Target, an N-acetyltransferase from Pseudidiomarina (the chain may be one domain of it): MGLNSDLLTLKSDKIVLQKVSLNDVSFLLELLNDPDFITNIGDRGVRTKEQTQAYLEKGVLNQPDYLGLWAIRAADDGYPMGVISVLKRDFLEHIDLGYALLRNARGQGVARCAAFLMLSYLTGKKGVGIVDAIVNPNNQASINLLLKLNFVDIGYVLNPEHERLKLYRYLND
Binder, a 68-residue minibinder and the first template: VAYAFVAEKDGERDEDTAPFSVRDLPVVEKGLRTYRRERAAGRNTPDFREGLARHLRIYRRLRAEAAQ

Predicted structure:
Amino acid sequence: MGLNSDLLTLKSDKIVLQKVSLNDVSFLLELLNDPDFITNIGDRGVRTKEQTQAYLEKGVLNQPDYLGLWAIRAADDGYPMGVISVLKRDFLEHIDLGYALLRNARGQGVARCAAFLMLSYLTGKKGVGIVDAIVNPNNQASINLLLKLNFVDIGYVLNPEHERLKLYRYLND
Amino acid sequence: VAYAFVAEKDGERDEDTAPFSVRDLPVVEKGLRTYRRERAAGRNTPDFREGLARHLRIYRRLRAEAAQ
Repeated sequence: MGLNSDLLTLKSDKIVLQKVSLNDVSFLLELLNDPDFITNIGDRGVRTKEQTQAYLEKGVLNQPDYLGLWAIRAADDGYPMGVISVLKRDFLEHIDLGYALLRNARGQGVARCAAFLMLSYLTGKKGVGIVDAIVNPNNQASINLLLKLNFVDIGYVLNPEHERLKLYRYLND
Repeated sequence: VAYAFVAEKDGERDEDTAPFSVRDLPVVEKGLRTYRRERAAGRNTPDFREGLARHLRIYRRLRAEAAQ
């Protein structure tokens, strides 16, 4: 049995957020192989649509509730623009939010809009009190965006590969 | 496993990834409240203190610019 969760859609004037599905394989393959994604987030080792589908089925599509990957889509025509991730990692005390855009969606305020919409959902309807974000210390653009989303710098964390990552925190006010 | 990430479009920064400007004052003020809540809850690492001090400097600069 494939993914059987109800399709929840978070909406704004500019974009919508929906959990990714197997219909998203083509754009996810493009995103996961974007050189900026690989440099700043990592190489997932997928190179074909079949490998991308397996990647999603193995660890993404089986995540419950709000966890997993959410496609960012244009509100007018549903065109894919990137992803928001909401994950609970073993090495972090709280859930964390991440985002990545396809190249043609950058520079248009989309990441801020998507992150704000997801934060509003998590802290509002889901009652989440704390949302963290981890970021490469060298990624000043992402750090600036986190600060503009009211995350604050709470230091460093080590991932399982012993890399030092910056840890930012959003508190539900 | 995805991290928080925004890549610039061919070296170009947008409004959301640029440094704070005067229009960001409400956001900076909310960030200061968050820093103060974390401090009141006991957070006092050197990185935390540096982050708070940097936010205060940004706030003071933007207040001065807004007064022009």

The site on the target mixed greasy and charged ground. Y99, I134, L147, V152, I154 and L171 offered nonpolar surface, with basic R44, R89, R106, R112, K148 and R169 and acidic D36, D153 and D173 set among them. The binder laid a long N-terminal loop (residues 1 to about 20) past Y99, I134 and K148. Its helix 1 ran by N150, V152 and L171, and a second loop and helix 2 reached I154, Y156 and D153. All structures and binding outcomes described here were computed; none was measured.

**Variant 1: E8D + D24Y**

All told, the E8D + D24Y variant was predicted to bind the target much more weakly, and the template stayed as it was. In the template, E8 sat in the N-terminal loop with only slight contact to the target's R106 and A141, while D24, on helix 1, formed a salt bridge with the target's K148. Tyrosine carries no charge to pair with that lysine, which may have contributed. The variant's own pose was too uncertain to read.

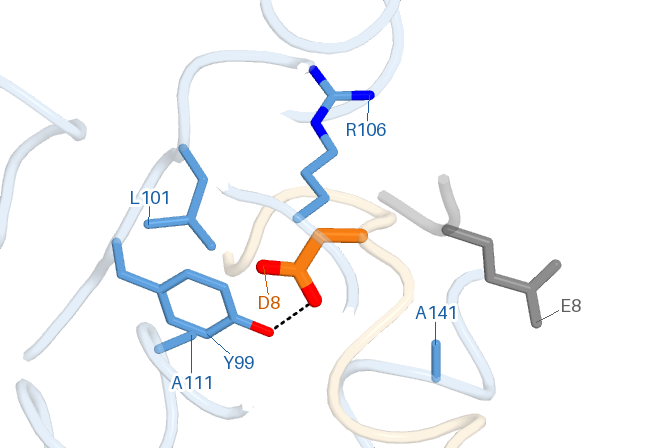
E8D in close-up, with the old side chain gray, the new one orange and target residues, including R106 and A141, blue. Each close-up shows one of several predicted models, with close polar atoms joined by dashes; the text goes by what most predictions agree on, which may be fewer bonds.

**Variant 2: A7Y + E38R**

Looking at A7Y + E38R, the computed verdict was unfavorable, and neither swap was kept. A7, in the binder's loop, lay against the target's D36 and R106; E38, on helix 1, lay against the target's L171. Tyrosine is far bulkier than alanine and may have been hard to fit at position 7. With no dependable model of the new interface, the two swaps could not be told apart.

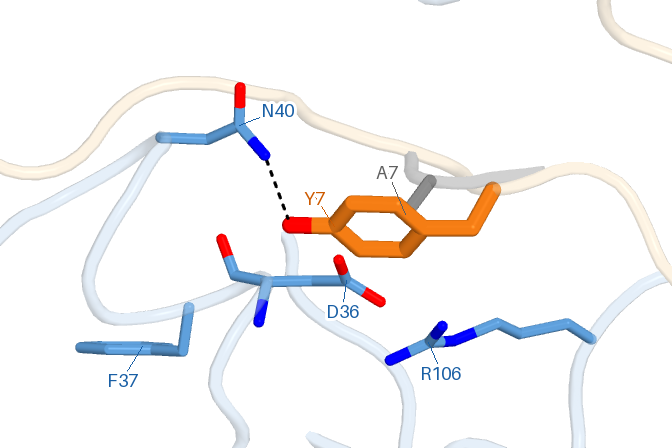
A7Y beside the target's D36, N40 and R106.

**Variant 3: A18S + D24S**

For the A18S + D24S variant, the interface was predicted to be far worse, so the template was unchanged. A18 sat in the loop and used its backbone to hydrogen-bond the target's K148; D24 met the same lysine through its charge. Serine at 24 is polar but neutral, so it could not replace the salt bridge, a plausible part of the loss. The new contacts could not be modelled reliably.

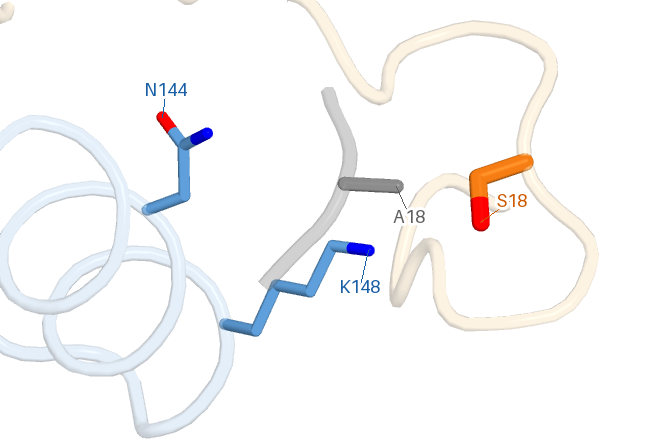
A18S laid onto the earlier design's pose, near the target's N144 and K148.

**Variant 4: A18I + R54T**

Taken together, A18I + R54T was expected to bind the target less tightly than the template, which was retained. Isoleucine put a larger, branched side chain where A18 had made its backbone hydrogen bond to the target's K148. On helix 2, R54 had formed a salt bridge with the target's D153; neutral threonine could not do so. That may have cost some affinity, but no trustworthy pose showed which swap mattered more.

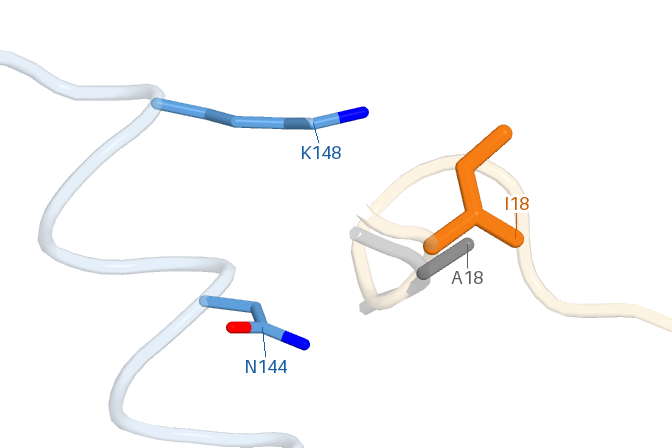
A18I near the target's N144 and K148.

**Variant 5: E8D + T45N**

The E8D + T45N variant's grip on the target was predicted to be much tighter than before, and both swaps were carried into a new template. D8 kept only a slight contact, with the target's A141. T45, in the loop between the helices, had merely grazed the target's I154; the side chain of N45 hydrogen-bonded that residue's backbone. This added polar contact may explain part of the gain. Nearby, the binder's E38 came to rest on I154, while R54 lost its salt bridge with the target's D153.

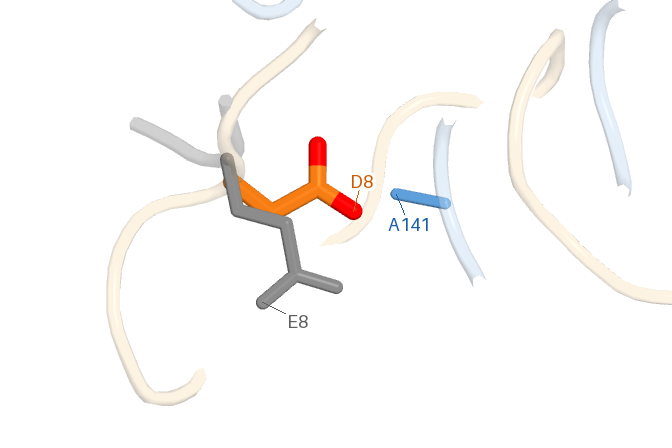
E8D beside the target's A141.

**Variant 6: K30R + Y35L**

So, K30R + Y35L versus the template: the variant was predicted to bind far more weakly, and it was dropped. Both positions lie on helix 1. Y35 had packed against the target's V152 and D153, and its side chain had hydrogen-bonded the backbone of D153. L35 kept only the V152 contact, having no polar group for the hydrogen bond, a likely weakness. R30 still touched the target's N150 but lost K30's salt bridge with D173. R54 regained its salt bridge with D153, while several loop contacts disappeared.

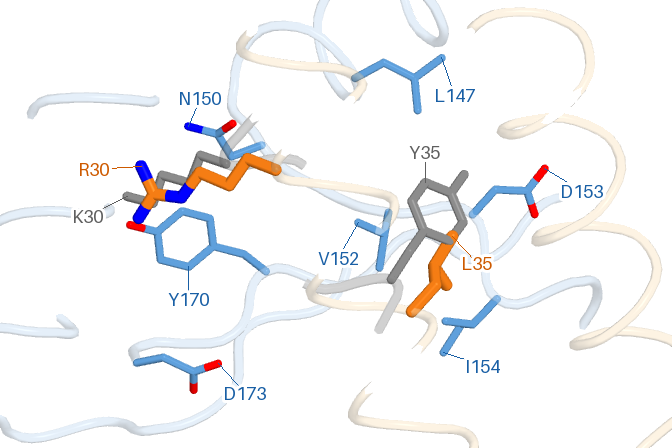
K30R and Y35L, with the target's N150, V152, D153 and D173.

**Variant 7: A2P + Y35V**

All told, the A2P + Y35V variant was predicted to bind the target much more weakly, leaving the template in place. A2, near the start of the binder, had made backbone hydrogen bonds to the target's S85 and R89. Y35 had combined packing on V152 and D153 with a side-chain hydrogen bond to the backbone of D153. Valine, like leucine, cannot make that bond, which fits the poor result. Proline's share remained unknown, since the new pose was unclear.

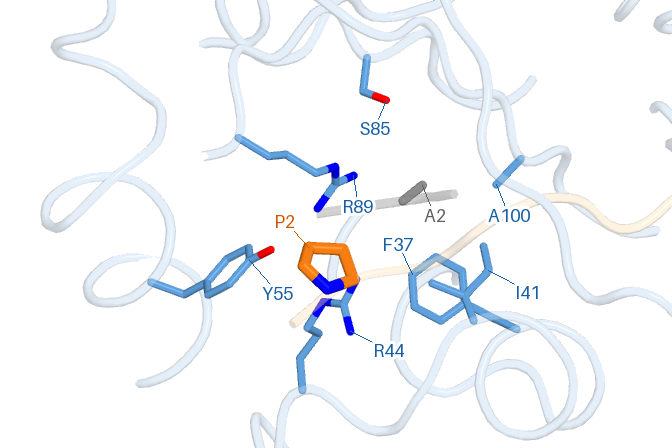
A2P laid onto the earlier design's pose, near the target's S85 and R89.

**Variant 8: A7M + D24I**

Looking at A7M + D24I, the computed verdict was strongly unfavorable, and the template was kept. A7 had rested on the target's D36 and R106, and methionine brought a longer side chain to that spot. D24 had paired with the target's K148; isoleucine is nonpolar and uncharged, so that pairing was no longer possible. Its loss may have hurt, but the model gave no settled view of either new residue.

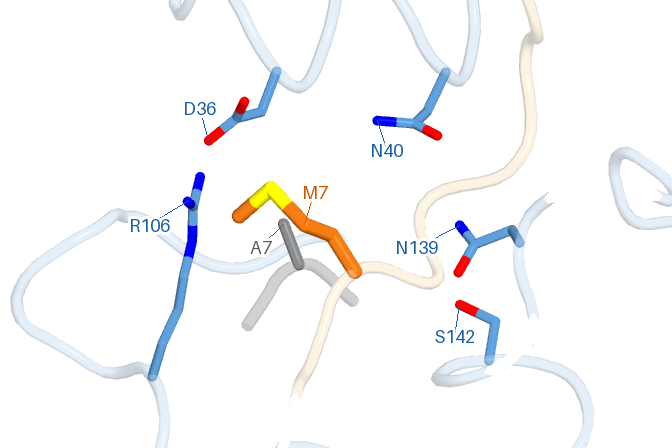
A7M laid onto the earlier design's pose, near the target's D36 and R106.

**Variant 9: A4S + R37A**

For the A4S + R37A variant, the interface was predicted to bind about as well as before, and the template was not replaced. A4, in the N-terminal loop, had packed on the target's Y99 and L146 and shared a backbone hydrogen bond with I134. S4 kept that bond and added one from its side chain to the backbone of L97, but gave up the packing. On helix 1, A37 lost the salt bridge with the target's D173 and most of the contact with L171. The new hydrogen bond may have offset some of these losses.

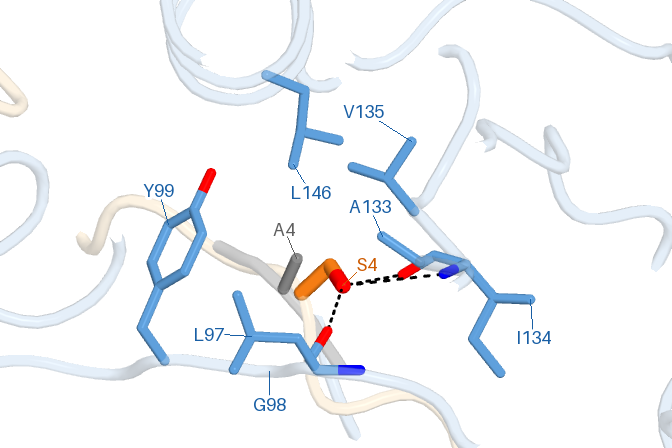
A4S among the target's L97, Y99, I134 and L146.

**Variant 10: A4L + N45T**

Taken together, A4L + N45T was expected to bind the target far less tightly than the template, so neither swap was kept. L4 held the backbone bond to the target's I134 and packed on more residues: G98, Y99, A133 and L146. T45 lost N45's side-chain hydrogen bond to the backbone of I154, and the binder's E38 also left I154. The extra packing at position 4 evidently did not compensate, though the pair does not show which swap did the damage.

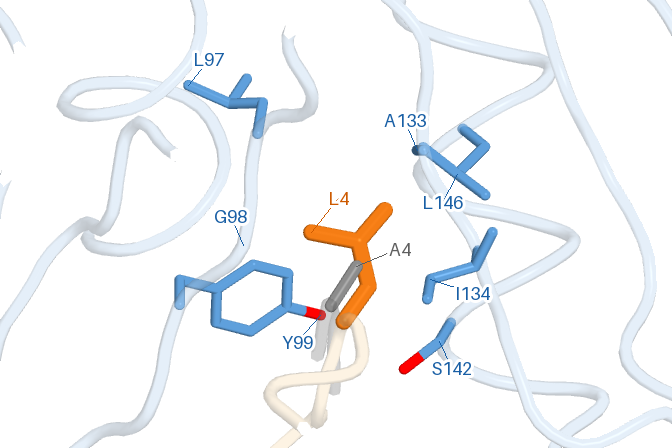
A4L among the target's G98, Y99, A133 and L146.

**Variant 11: A4F + G51N**

The A4F + G51N variant's grip on the target was predicted to be much looser than before, and the template stood. F4 packed on the target's I41 but lost A4's contacts with Y99 and L146 and its backbone bond to I134. A large aromatic ring may suit this spot poorly. On helix 2, G51 had made little contact; N51 packed on the target's D153 and hydrogen-bonded both its side chain and its backbone. Those gains did not rescue the prediction.

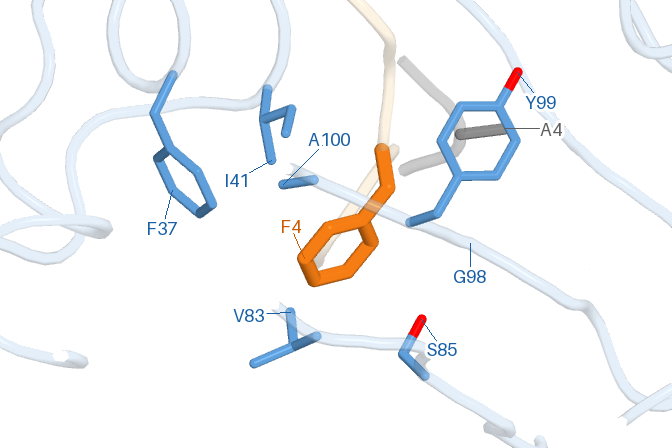
A4F near the target's I41, Y99 and A100.

**Variant 12: V6F + R43L**

So, V6F + R43L versus the template: the variant was predicted to bind more weakly, and it was set aside. V6, in the N-terminal loop, had packed on the target's Y99 and made a backbone hydrogen bond to S142. F6 kept that bond, added another to Y99 and packed on D36 and N40 instead. Meanwhile A4 lost its packing on Y99 and L146, perhaps because the larger ring disturbed the loop. R43 had packed on the target's I154 despite lying near the like-charged R169; L43 barely reached I154.

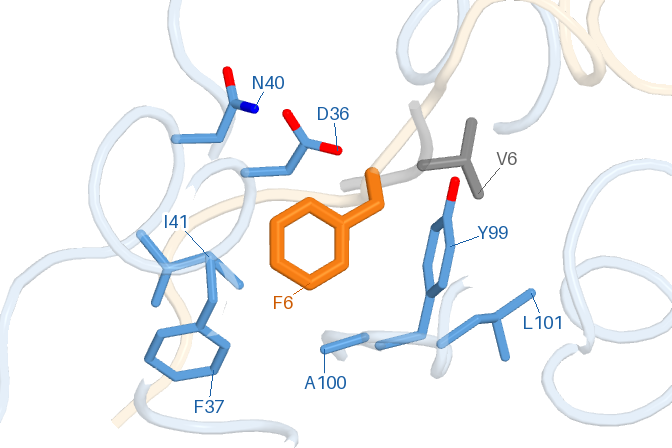
V6F near the target's D36, N40 and Y99.

**Variant 13: E15V + F20G**

All told, the E15V + F20G variant was predicted to bind the target much more weakly, and the template remained. E15 had made a backbone hydrogen bond to the target's K148; V15 packed on N144 instead. F20, at the end of the loop, had covered the target's L147 and K148, whereas G20 held no steady contact. Glycine has no side chain to cover that surface, a likely part of the loss. The whole binder also shifted, and A4 lost its backbone bond to I134.

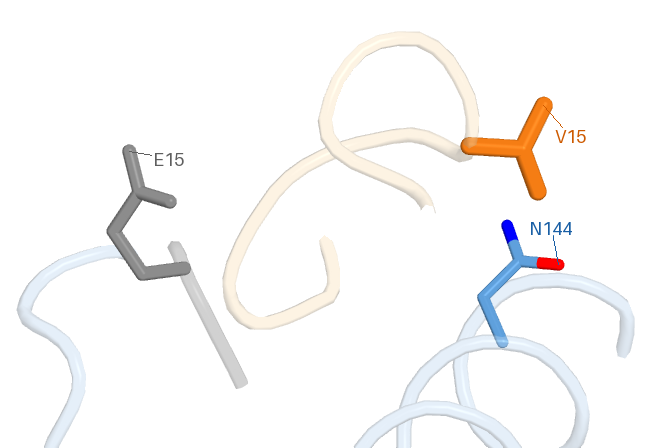
E15V by the target's N144, with the old binder laid onto the new pose.

**Variant 14: V1M + F20L**

Looking at V1M + F20L, the computed verdict was favorable, and both swaps joined the template. M1 kept the backbone hydrogen bond to the target's R44 but lost V1's packing on L87. L20 still covered the target's L147 and K148 and added N144, so a nonpolar side chain there may be enough without an aromatic ring. D24 now packed on K148 without a salt bridge, while D16 and A18 gained backbone hydrogen bonds to K148 and N144. The contacts do not separate the two swaps' effects.

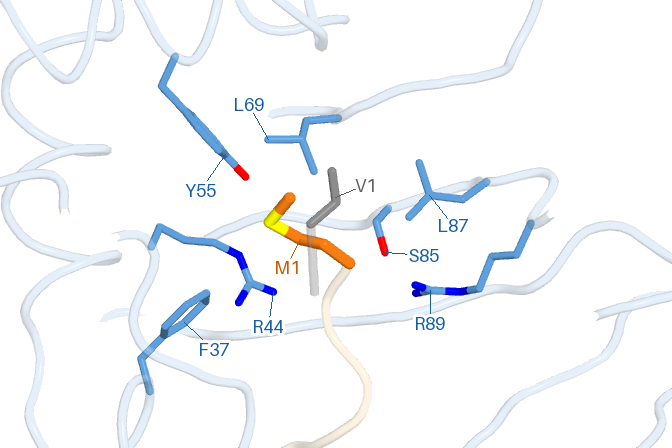
V1M near the target's R44 and L87.

**Variant 15: A2G + F5M**

For the A2G + F5M variant, the interface was predicted to bind about as well as before, so the template was left alone. G2 kept only slight contacts around the target's S85 and R89. F5 had packed on the target's Y99; M5 moved to N40 and I41 and shared a backbone hydrogen bond with Y99. Both side chains are large and nonpolar, which may be why the exchange was tolerated.

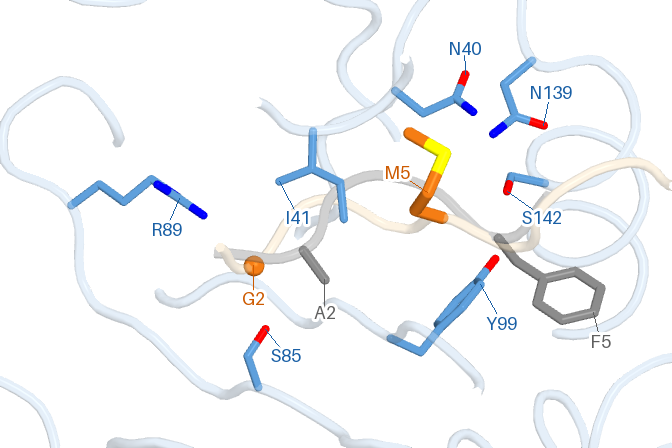
A2G and F5M, with the target's N40, I41, S85 and Y99.

**Variant 16: R33Q + R43D**

Taken together, R33Q + R43D was expected to bind the target less tightly than the template, and neither swap was adopted. R33, on helix 1, had formed a salt bridge with the target's D173; neutral Q33 could not, and it made no steady contact. R43 had packed on the target's I154, and D43 lost that packing without settling against nearby R169. The missing charge pair at R33 may account for part of the decline.

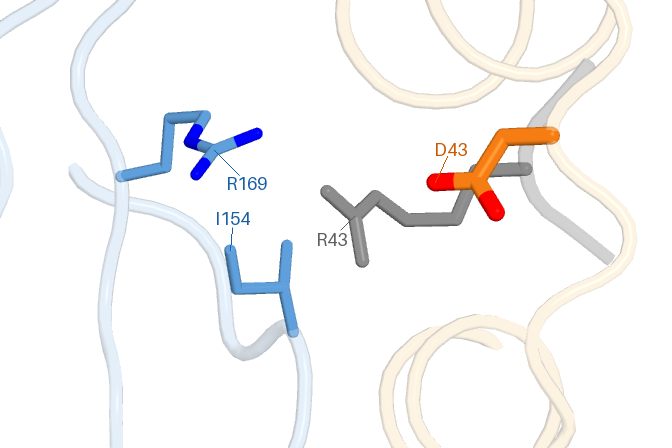
R43D near the target's I154 and R169.

**The final design**

The best design was the template formed by V1M + F20L on top of E8D + T45N. It was predicted to bind far more strongly than the starting design.

Final binder: MAYAFVADKDGERDEDTAPLSVRDLPVVEKGLRTYRRERAAGRNNPDFREGLARHLRIYRRLRAEAAQ

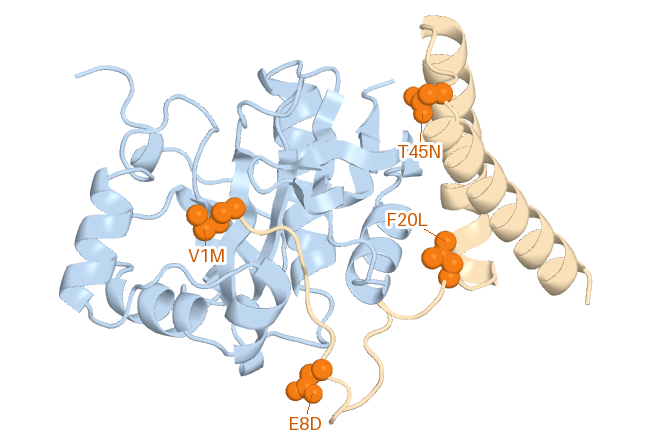
The whole final complex, with the target pale blue, the binder pale orange and the side chains that differ from the start shown as orange spheres.

**What this target wants from a binder**

The predictions favor an N-terminal loop that lies close to the target and keeps its backbone hydrogen bonds. Position 4 is best kept small: serine was tolerated alongside R37A, while leucine and phenylalanine appeared only in much weaker pairs. Alanine is also the safer choice at 7 and 18, though every swap there had a partner. Position 5 accepts phenylalanine or methionine, and position 20 favors a sizeable nonpolar side chain over L147 and K148.

On helix 1, tyrosine at 35 is favored for joining packing on V152 to a hydrogen bond with D153; leucine and valine both came with large predicted losses. Aspartate is the prudent choice at 24, since tyrosine, serine and isoleucine all featured in much weaker variants. Its salt bridge to K148 was absent from the final model, however, so charge pairing may not be the whole reason. A basic residue at 33 suits D173, whereas the one at 37 may be less important.

Between the helices, asparagine at 45 is favored for reaching the backbone of I154, and arginine at 43 for packing on that residue. The predictions advise against trading these contacts for bulk elsewhere. Because the swaps came in pairs, each of these preferences remains provisional.